The starting design is a 94-residue minibinder set against a PRC-barrel domain containing protein from Methanosarcina sp. All structures and binding effects described here are computed, not measured.

Target sequence: MSKEFARNLFNKQVMATDGTEIGTLSNIVVEIKGGSIIDMLVAPNPNFDTSKYRKANNFILIPFDSVSAIKDYIIIDKMKARA

Starting binder: DELLEKIEKLLKANPKVPVKATLTKEEFKDENGNSIVILTLKMEFESEIEITEEIMDIMEELQKKVLDIISEAEPDLDTVIIDLKSDFFQVNSN

This is the structural model for those sequences.
């Protein structure tokens, strides 16, 4: 993956490498120094078990380091994404 | 407030990239009574613009300068939320 505009990520679906549908990307958390993405704020699907994830309000926080691919879906590794 | 004014002044100095900024600041108390400040930044083009290599370079520089202004105004903050409807922000996806 190369550089892309934040708008291209808007509302993408988030899925795990095992095929689990996690939720919808809402916003991103960026480090002020350097502008690197640290976390994704994901609105979880109603049936997704969020017990193993960090939370902020109604969102779960998924570290950007857990992303393995960004195509039509954002694909994450659940083991890297867990709290 | 003073932070938004500084950002707007920077953006107005770069008329080749007509962008407006919106900041939303929220203050919460955590479980321990500590104040938590969350800033959400949104940057949108004010008009249609052709994205050339020159414009991309200017946008990247402006993005960095905007974050620097926020860092100076809010020295205790390490992170900012970027509104994904922003036209302006470029992110490195790997």
């Amino acid at each position: 993956m190369s550089k892309e505009f934040a708008r291209n990520l808007f509302n993408k679906q988030v899925m795990a490498t095992d095929g689990t549908e996690i939720g919808t990307l809402s916003n991103i958390v960026v480090e002020i120094k350097g502008g690197s993405i640290i976390d994704m704020l994901v609105a979880p699907n109603p049936n997704f078990d969020t017990s193993k994830y960090r939370k902020a309000n109604n969102f779960i926080l998924i570290p950007f380091d857990s992303v393995s691919a960004i195509k039509d879906y954002i694909i994450i590794d659940k083991m890297k994404a867990r709290a | 407030d003073e932070l938004l004014e500084k950002i707007e002044k920077l953006l107005k100095a770069n008329p080749k990239v007509p962008v407006k900024a919106t900041l939303t600041k929220e203050e919460f108390k955590d479980e321990n009574g500590n104040s938590i400040v969350i800033l959400t930044l949104k940057m949108e083009f004010e008009s249609e613009i052709e994205i050339t290599e020159e414009i991309m370079d200017i946008m990247e520089e402006l993005q960095k300068k905007v974050l620097d202004i926020i860092s100076e105004a809010e020295p205790d903050l390490d992170t900012v939320i970027i509104d994904l409807k922003s036209d302006f922000f470029q992110v490195n996806s790997n």

Two binder strands pair with the target, backbone to backbone: strand 3 with target I28 and V30, and strand 4 with target S2 and E4. Between them, a loop sets binder L84 among target A6, L9, F10 and L25 to I28, while the binder's helix 2 meets target K3 and F5. Each variant makes its swaps in the incumbent, the best binder so far.

## Variant 1

What does I82L/D87Q do, given that binder I82 rests against target I28 and V30, and binder D87 forms a salt bridge with target R7?

It ranks worse than the start. The leucine keeps the backbone pairing but trades target V30 for A6, and the neutral glutamine merely leans on target R7. Either altered fit or lost charge could be responsible.

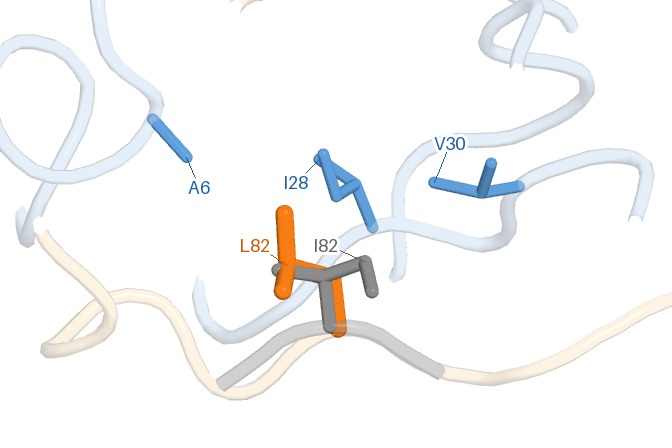
I82L, with the old side chain gray, the new one orange, and target A6, I28 and V30 blue. The close-ups each come from a single predicted structure, whose polar contacts are dashed; a bond that most other predictions lack is treated as absent in the text.

## Variant 2

Binder M59 touches target F5, and binder F89 shares a backbone hydrogen bond with target A6. How does M59R/F89I fare?

The pair is predicted to be damaging. Neither new residue holds a lasting contact, the binder shifts, and helix 2 loses contacts with target K3 and F5. One or both original side chains probably help seat the binder.

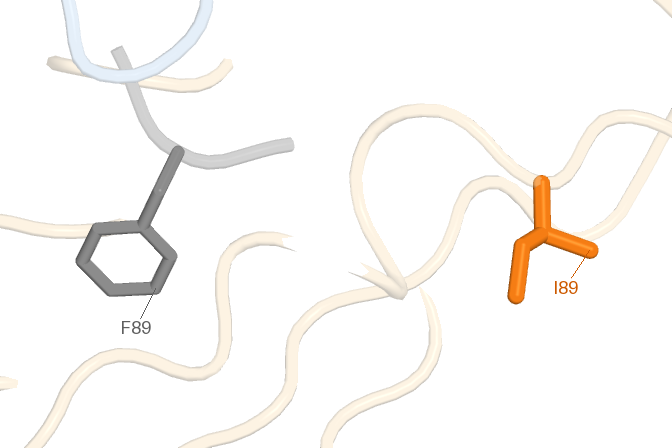
F89I, with the old binder overlaid on the new pose and no target residue near enough to draw.

## Variant 3

What follows from M56T/N94V, where the helix methionine touches target F5 and the terminal asparagine touches target M1?

The ranking hardly moves, and the start remains the incumbent. The threonine lets go of target F5, while the valine finds target F64 and I70. The loss and gain may cancel, or both may matter little.

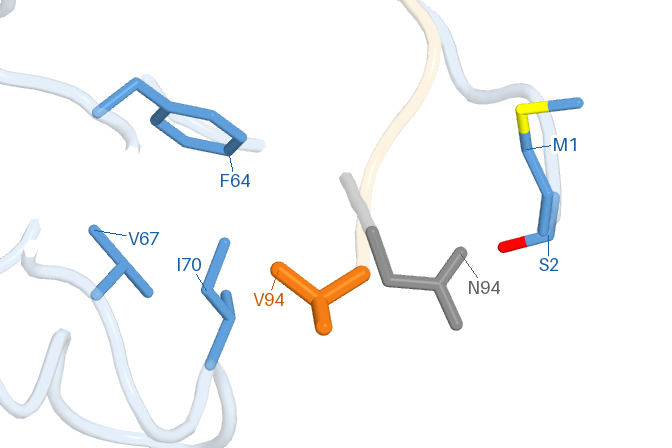
N94V with target M1, S2, F64, V67 and I70.

## Variant 4

Binder I70 grazes target I32, while binder V80 lies against it and pairs with target V30. What happens with I70R/V80L?

This variant ranks far worse, and no reliable placement on the target emerges. A charge, extra bulk or both may fit poorly beside this hydrophobic patch.

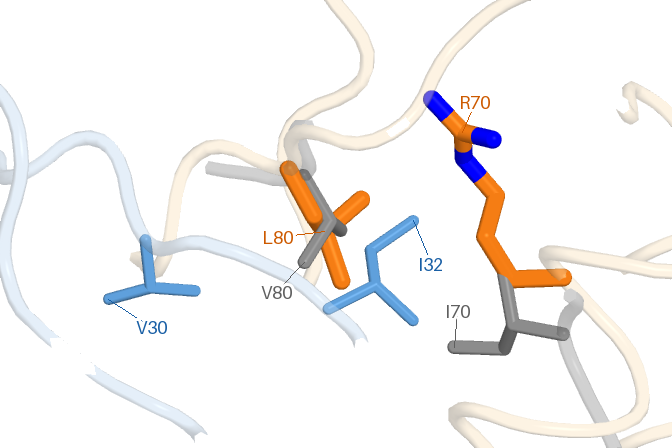
I70R/V80L with target V30 and I32.

## Variant 5

How about D78K/Q90L, where the loop aspartate bonds to target I32 through the backbone and the strand 4 glutamine lies against target F5?

It is predicted to be advantageous and becomes the incumbent. Both contacts persist, and binder V91 now reaches target A6. Leucine plausibly suits the aromatic ring better than a polar amide does, though the charge reversal may also contribute.

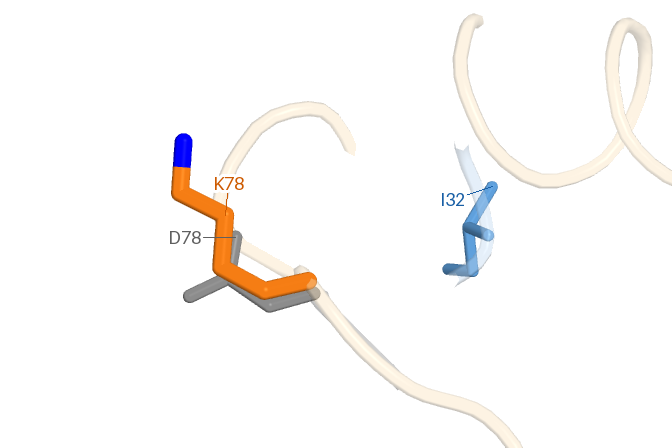
D78K beside target I32.

## Variant 6

Binder L67, in helix 2, skims target I32 and G35, and binder I81 rests on target N27 and L41. Where does L67N/I81L rank?

It ranks far worse than the incumbent. Yet the new leucine keeps both partners, the asparagine bonds to the backbone of target I32, and binder N92 gains bonds to target G34 and G35. These contacts do not explain the result.

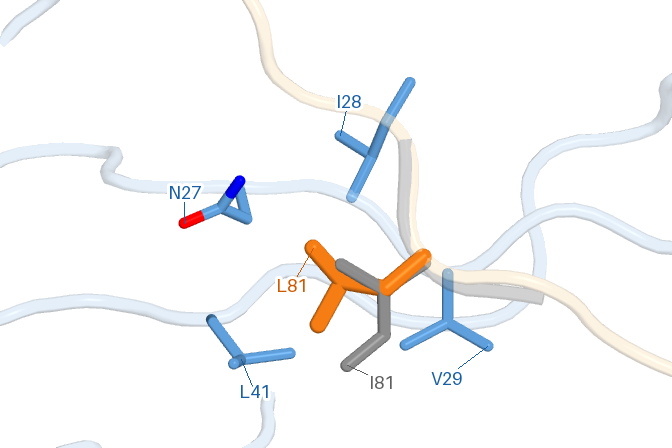
I81L with target N27, I28, V29 and L41.

## Variant 7

What comes of L77K/L84K, when the first leucine only brushes target I32 and the second fills the site around target L9, F10 and L25?

The swaps are predicted to be tolerated, with no real gain, and are not kept. Binder K84 retains only target F10, S26 and a backbone bond to N27, while binder F28 and K29 reach target N57. Filling this site with a hydrophobic group appears optional.

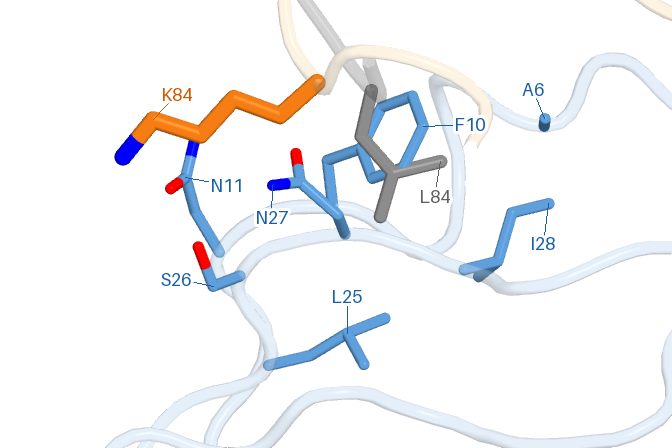
L84K with target A6, F10, N11 and L25 to I28.

## Variant 8

In the incumbent, D87 lightly touches target F5 and R7, while binder F89 both contacts and backbone-bonds to target A6. What does D87H/F89H bring?

It is predicted to be severely damaging, leaving the binder's placement uncertain. Both variants that replace F89 have ranked worse, which suggests the loop needs its large nonpolar ring, although neither isolates that swap.

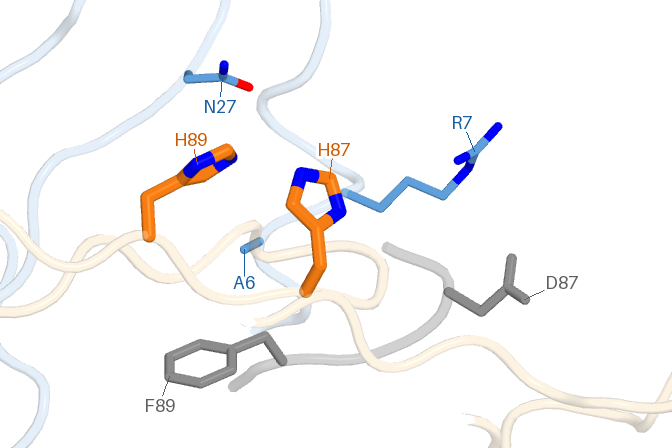
D87H/F89H overlaid on the earlier design's pose, with target A6, R7 and N27.

## Variant 9

Binder T79 lies on target V29 and V30, and binder L84 occupies its site with a backbone bond to target N27. How does T79H/L84P compare?

It ranks worse. The histidine touches target V29 and E31, and the proline keeps only target F10. Proline restricts the backbone and lacks an amide hydrogen, so the cost may lie in losing the bond to target N27, which lysine preserves.

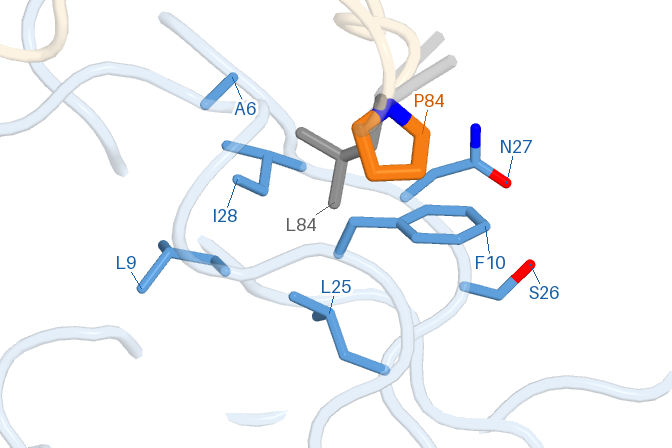
L84P with target A6, L9, F10 and L25 to I28.

## Variant 10

With binder E60 against target K3 and binder L90 against target F5, what is the effect of E60M/L90E?

The predicted effect is damaging. The methionine finds no stable partner, the new glutamate lies against target K3 and F5, and binder V91 loses target A6. The lost helix contact or a charge beside the ring could account for this.

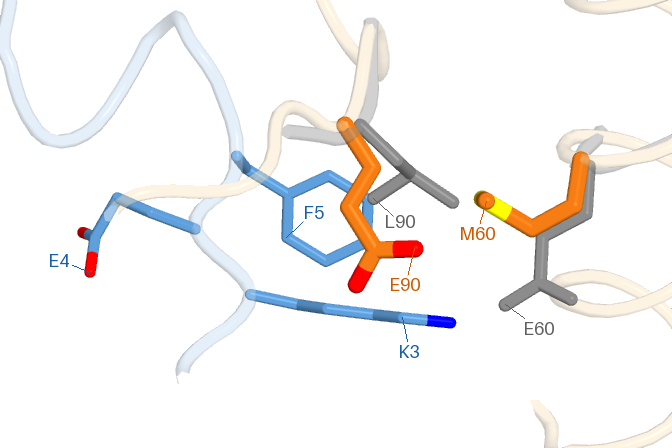
E60M/L90E with target K3, E4 and F5.

## Variant 11

What if helix 2 takes E60W/S71G, replacing the glutamate on target K3 and a serine that just reaches target I32?

This ranks better, and both swaps carry forward. The tryptophan stays on target K3 and the glycine still grazes target I32, though binder M56 eases off target F5. A broad ring may suit lysine's long chain and positive charge, but glycine's share cannot be separated.

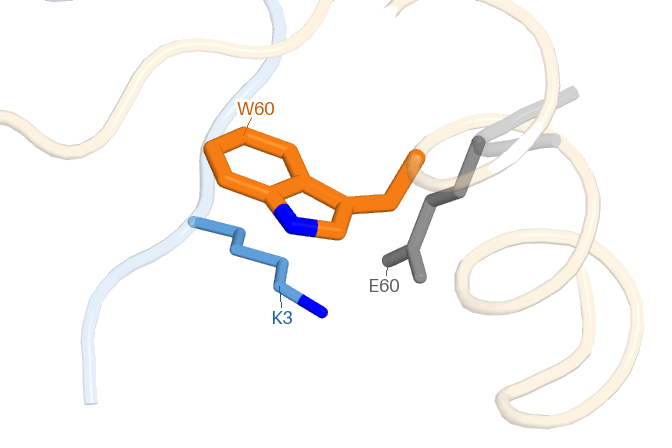
E60W beside target K3.

## Variant 12

Binder I82 pairs with target I28 and touches V30 there; binder V91 pairs with target E4 and touches target A6 and I37. How does I82E/V91A turn out?

It ranks far worse, with no dependable bound arrangement. Charging one hydrophobic side chain and trimming the other probably undermines the packing that supports both paired strands.

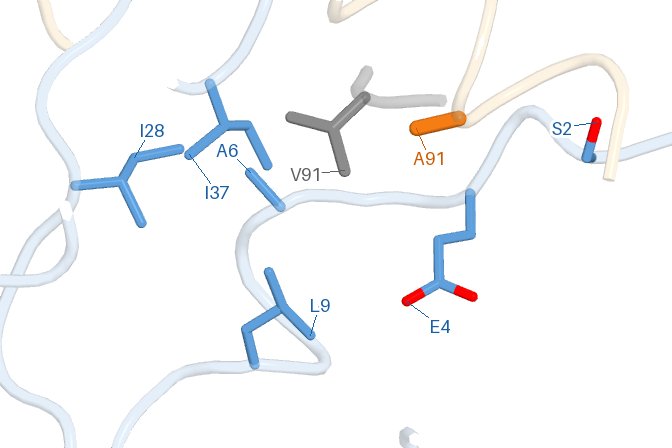
V91A overlaid on the earlier design's pose, with target S2, E4, A6, L9, I28 and I37.

## Variant 13

Binder M56 now only skims target F5, as binder D57 does target K3. What does M56Y/D57L do?

It is predicted to be tolerated, and the incumbent stands. The tyrosine brushes target K3 and the leucine has no consistent partner, so this part of helix 2 seems peripheral.

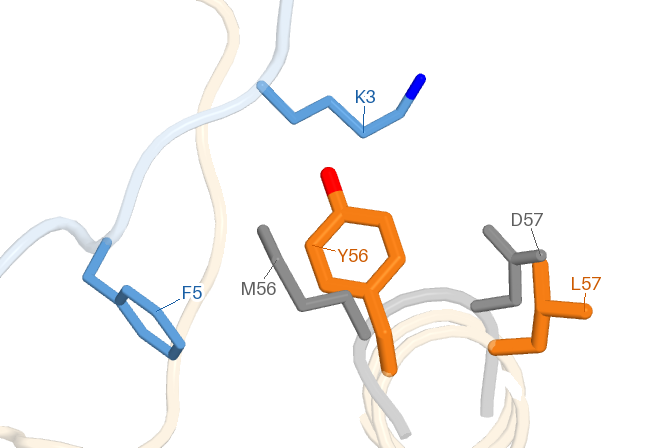
M56Y/D57L with target K3 and F5.

## Variant 14

Where does I51V/L77Q land, given that the loop isoleucine rests on target F5 and the leucine grazes target I32?

It ranks about level with the incumbent and is not adopted. Both contacts stay as they were, suggesting that the smaller valine suffices and that the marginal position accepts a polar group.

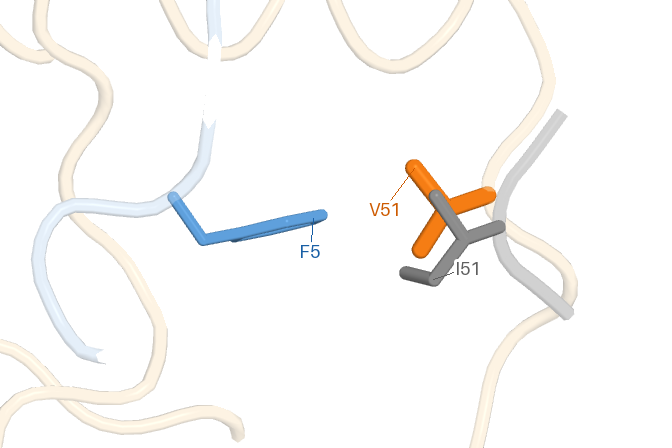
I51V beside target F5.

## Variant 15

What about L77W/I81G, which changes that same leucine near target I32 and the strand 3 isoleucine on target N27 and L41?

The combination is predicted to be damaging, despite new bonds to target K55 and N57 elsewhere. The tryptophan hardly engages target I32, and the glycine gives up both of isoleucine's partners. Lost packing and a more flexible strand are the likelier causes.

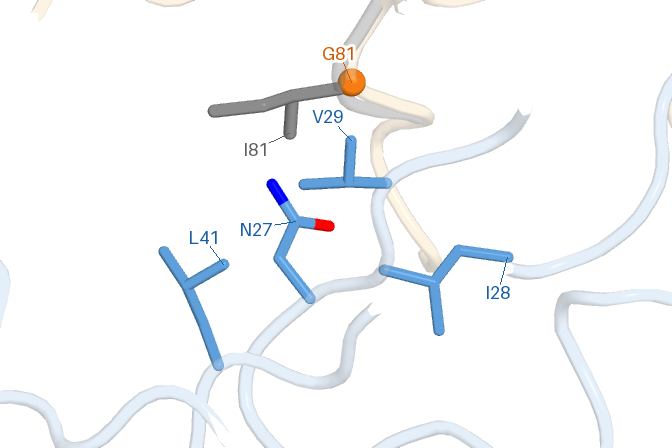
I81G with target N27, I28, V29 and L41.

## Variant 16

Binder L84 still fills the site around target F10, and binder N92 hydrogen-bonds to target S2. How does L84Q/N92E rank?

It ranks better and takes over as incumbent. The glutamine keeps target F10 and the bond to N27, adding hydrogen bonds to the backbone and side chain of target S26. The glutamate lies on target M1, and binder F45 and M56 gain target F5 and K3, respectively. The new bonds may outweigh leucine's wider packing, though either swap could contribute.

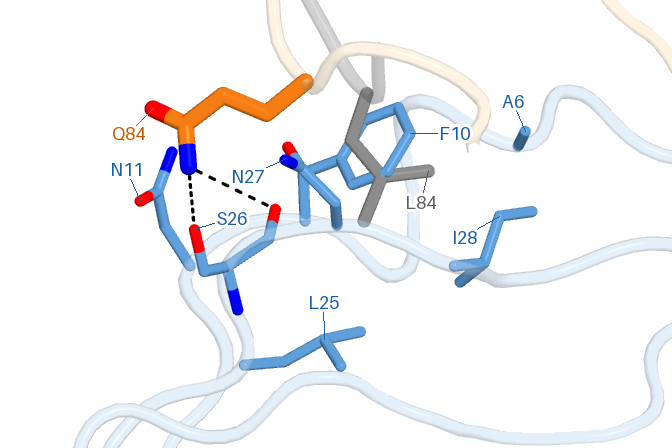
L84Q with target A6, F10, N11 and L25 to I28.

## Variant 17

What results from P15E/I81V, when the loop proline has no regular target partner and the isoleucine covers target N27 and L41?

The rank is essentially unchanged, so the incumbent stays. The new glutamate makes no lasting contact, and the valine keeps both partners. Branching next to the backbone, shared by valine and isoleucine but not leucine or glycine, may suit this strand position.

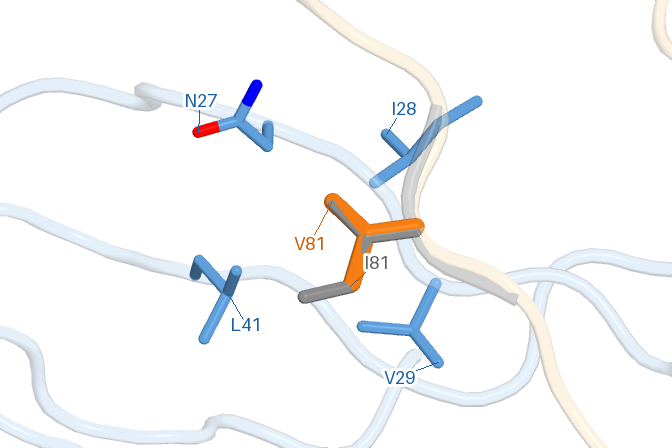
I81V with target N27, I28, V29 and L41.

## Variant 18

Binder W60 lies on target K3, and binder Q84 bonds to target S26 and N27. What happens when W60E/Q84L restores the starting residues?

The reversal is predicted to be strongly damaging. The glutamate still touches target K3, the leucine regains its broad packing, and binder D87 recovers its salt bridge with target R7. However, the bonds to target S26 disappear, along with the contacts gained by binder F45 and M56. This supports a benefit from W60, Q84 or both.

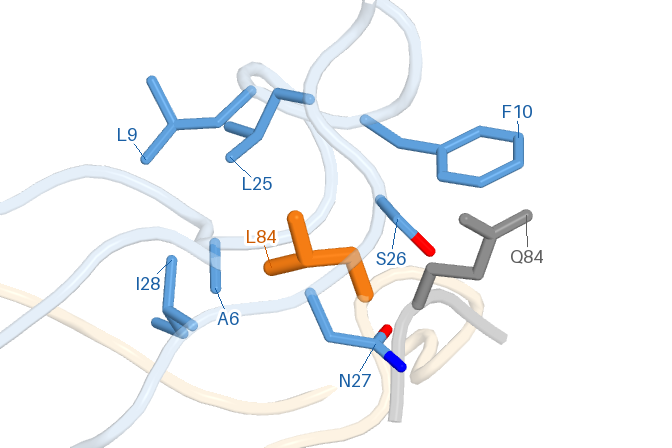
Q84L with target A6, L9, F10 and L25 to I28.

## What the predictions favor

The best design is variant 16, which carries E60W/S71G/D78K/L84Q/Q90L/N92E. It ranks far better than the start, and its interface is confidently predicted.

Final binder: DELLEKIEKLLKANPKVPVKATLTKEEFKDENGNSIVILTLKMEFESEIEITEEIMDIMWELQKKVLDIIGEAEPDLKTVIIDQKSDFFLVESN

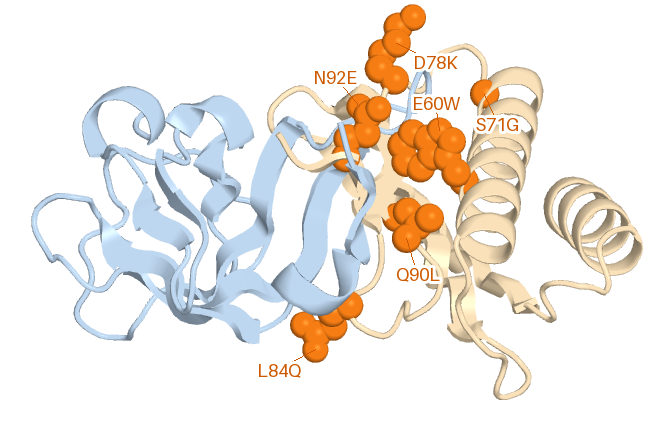
The final complex, with the target pale blue, the binder pale orange and side chains that differ from the start as orange spheres.

The predictions favor two paired strands backed by hydrophobic side chains: binder V80 and I82 against target I28, V30 and I32, and binder V91 against target A6 and I37. Isoleucine or valine at binder position 81 covers target N27 and L41. In the connecting loop, they favor keeping F89 by target A6, and a residue at binder position 84 that preserves the backbone bond to target N27, with glutamine also bonding to target S26. Nonpolar binder M59 and L90 suit target F5, and binder W60 suits target K3. Binder positions 56 and 77 appear permissive.

Because the swaps come in pairs, the cautions are inferences too. The predictions disfavor charge at binder positions 59, 70, 82 and 90, asparagine at 67, proline at 84, very small side chains at 81 or 91, and replacing F89.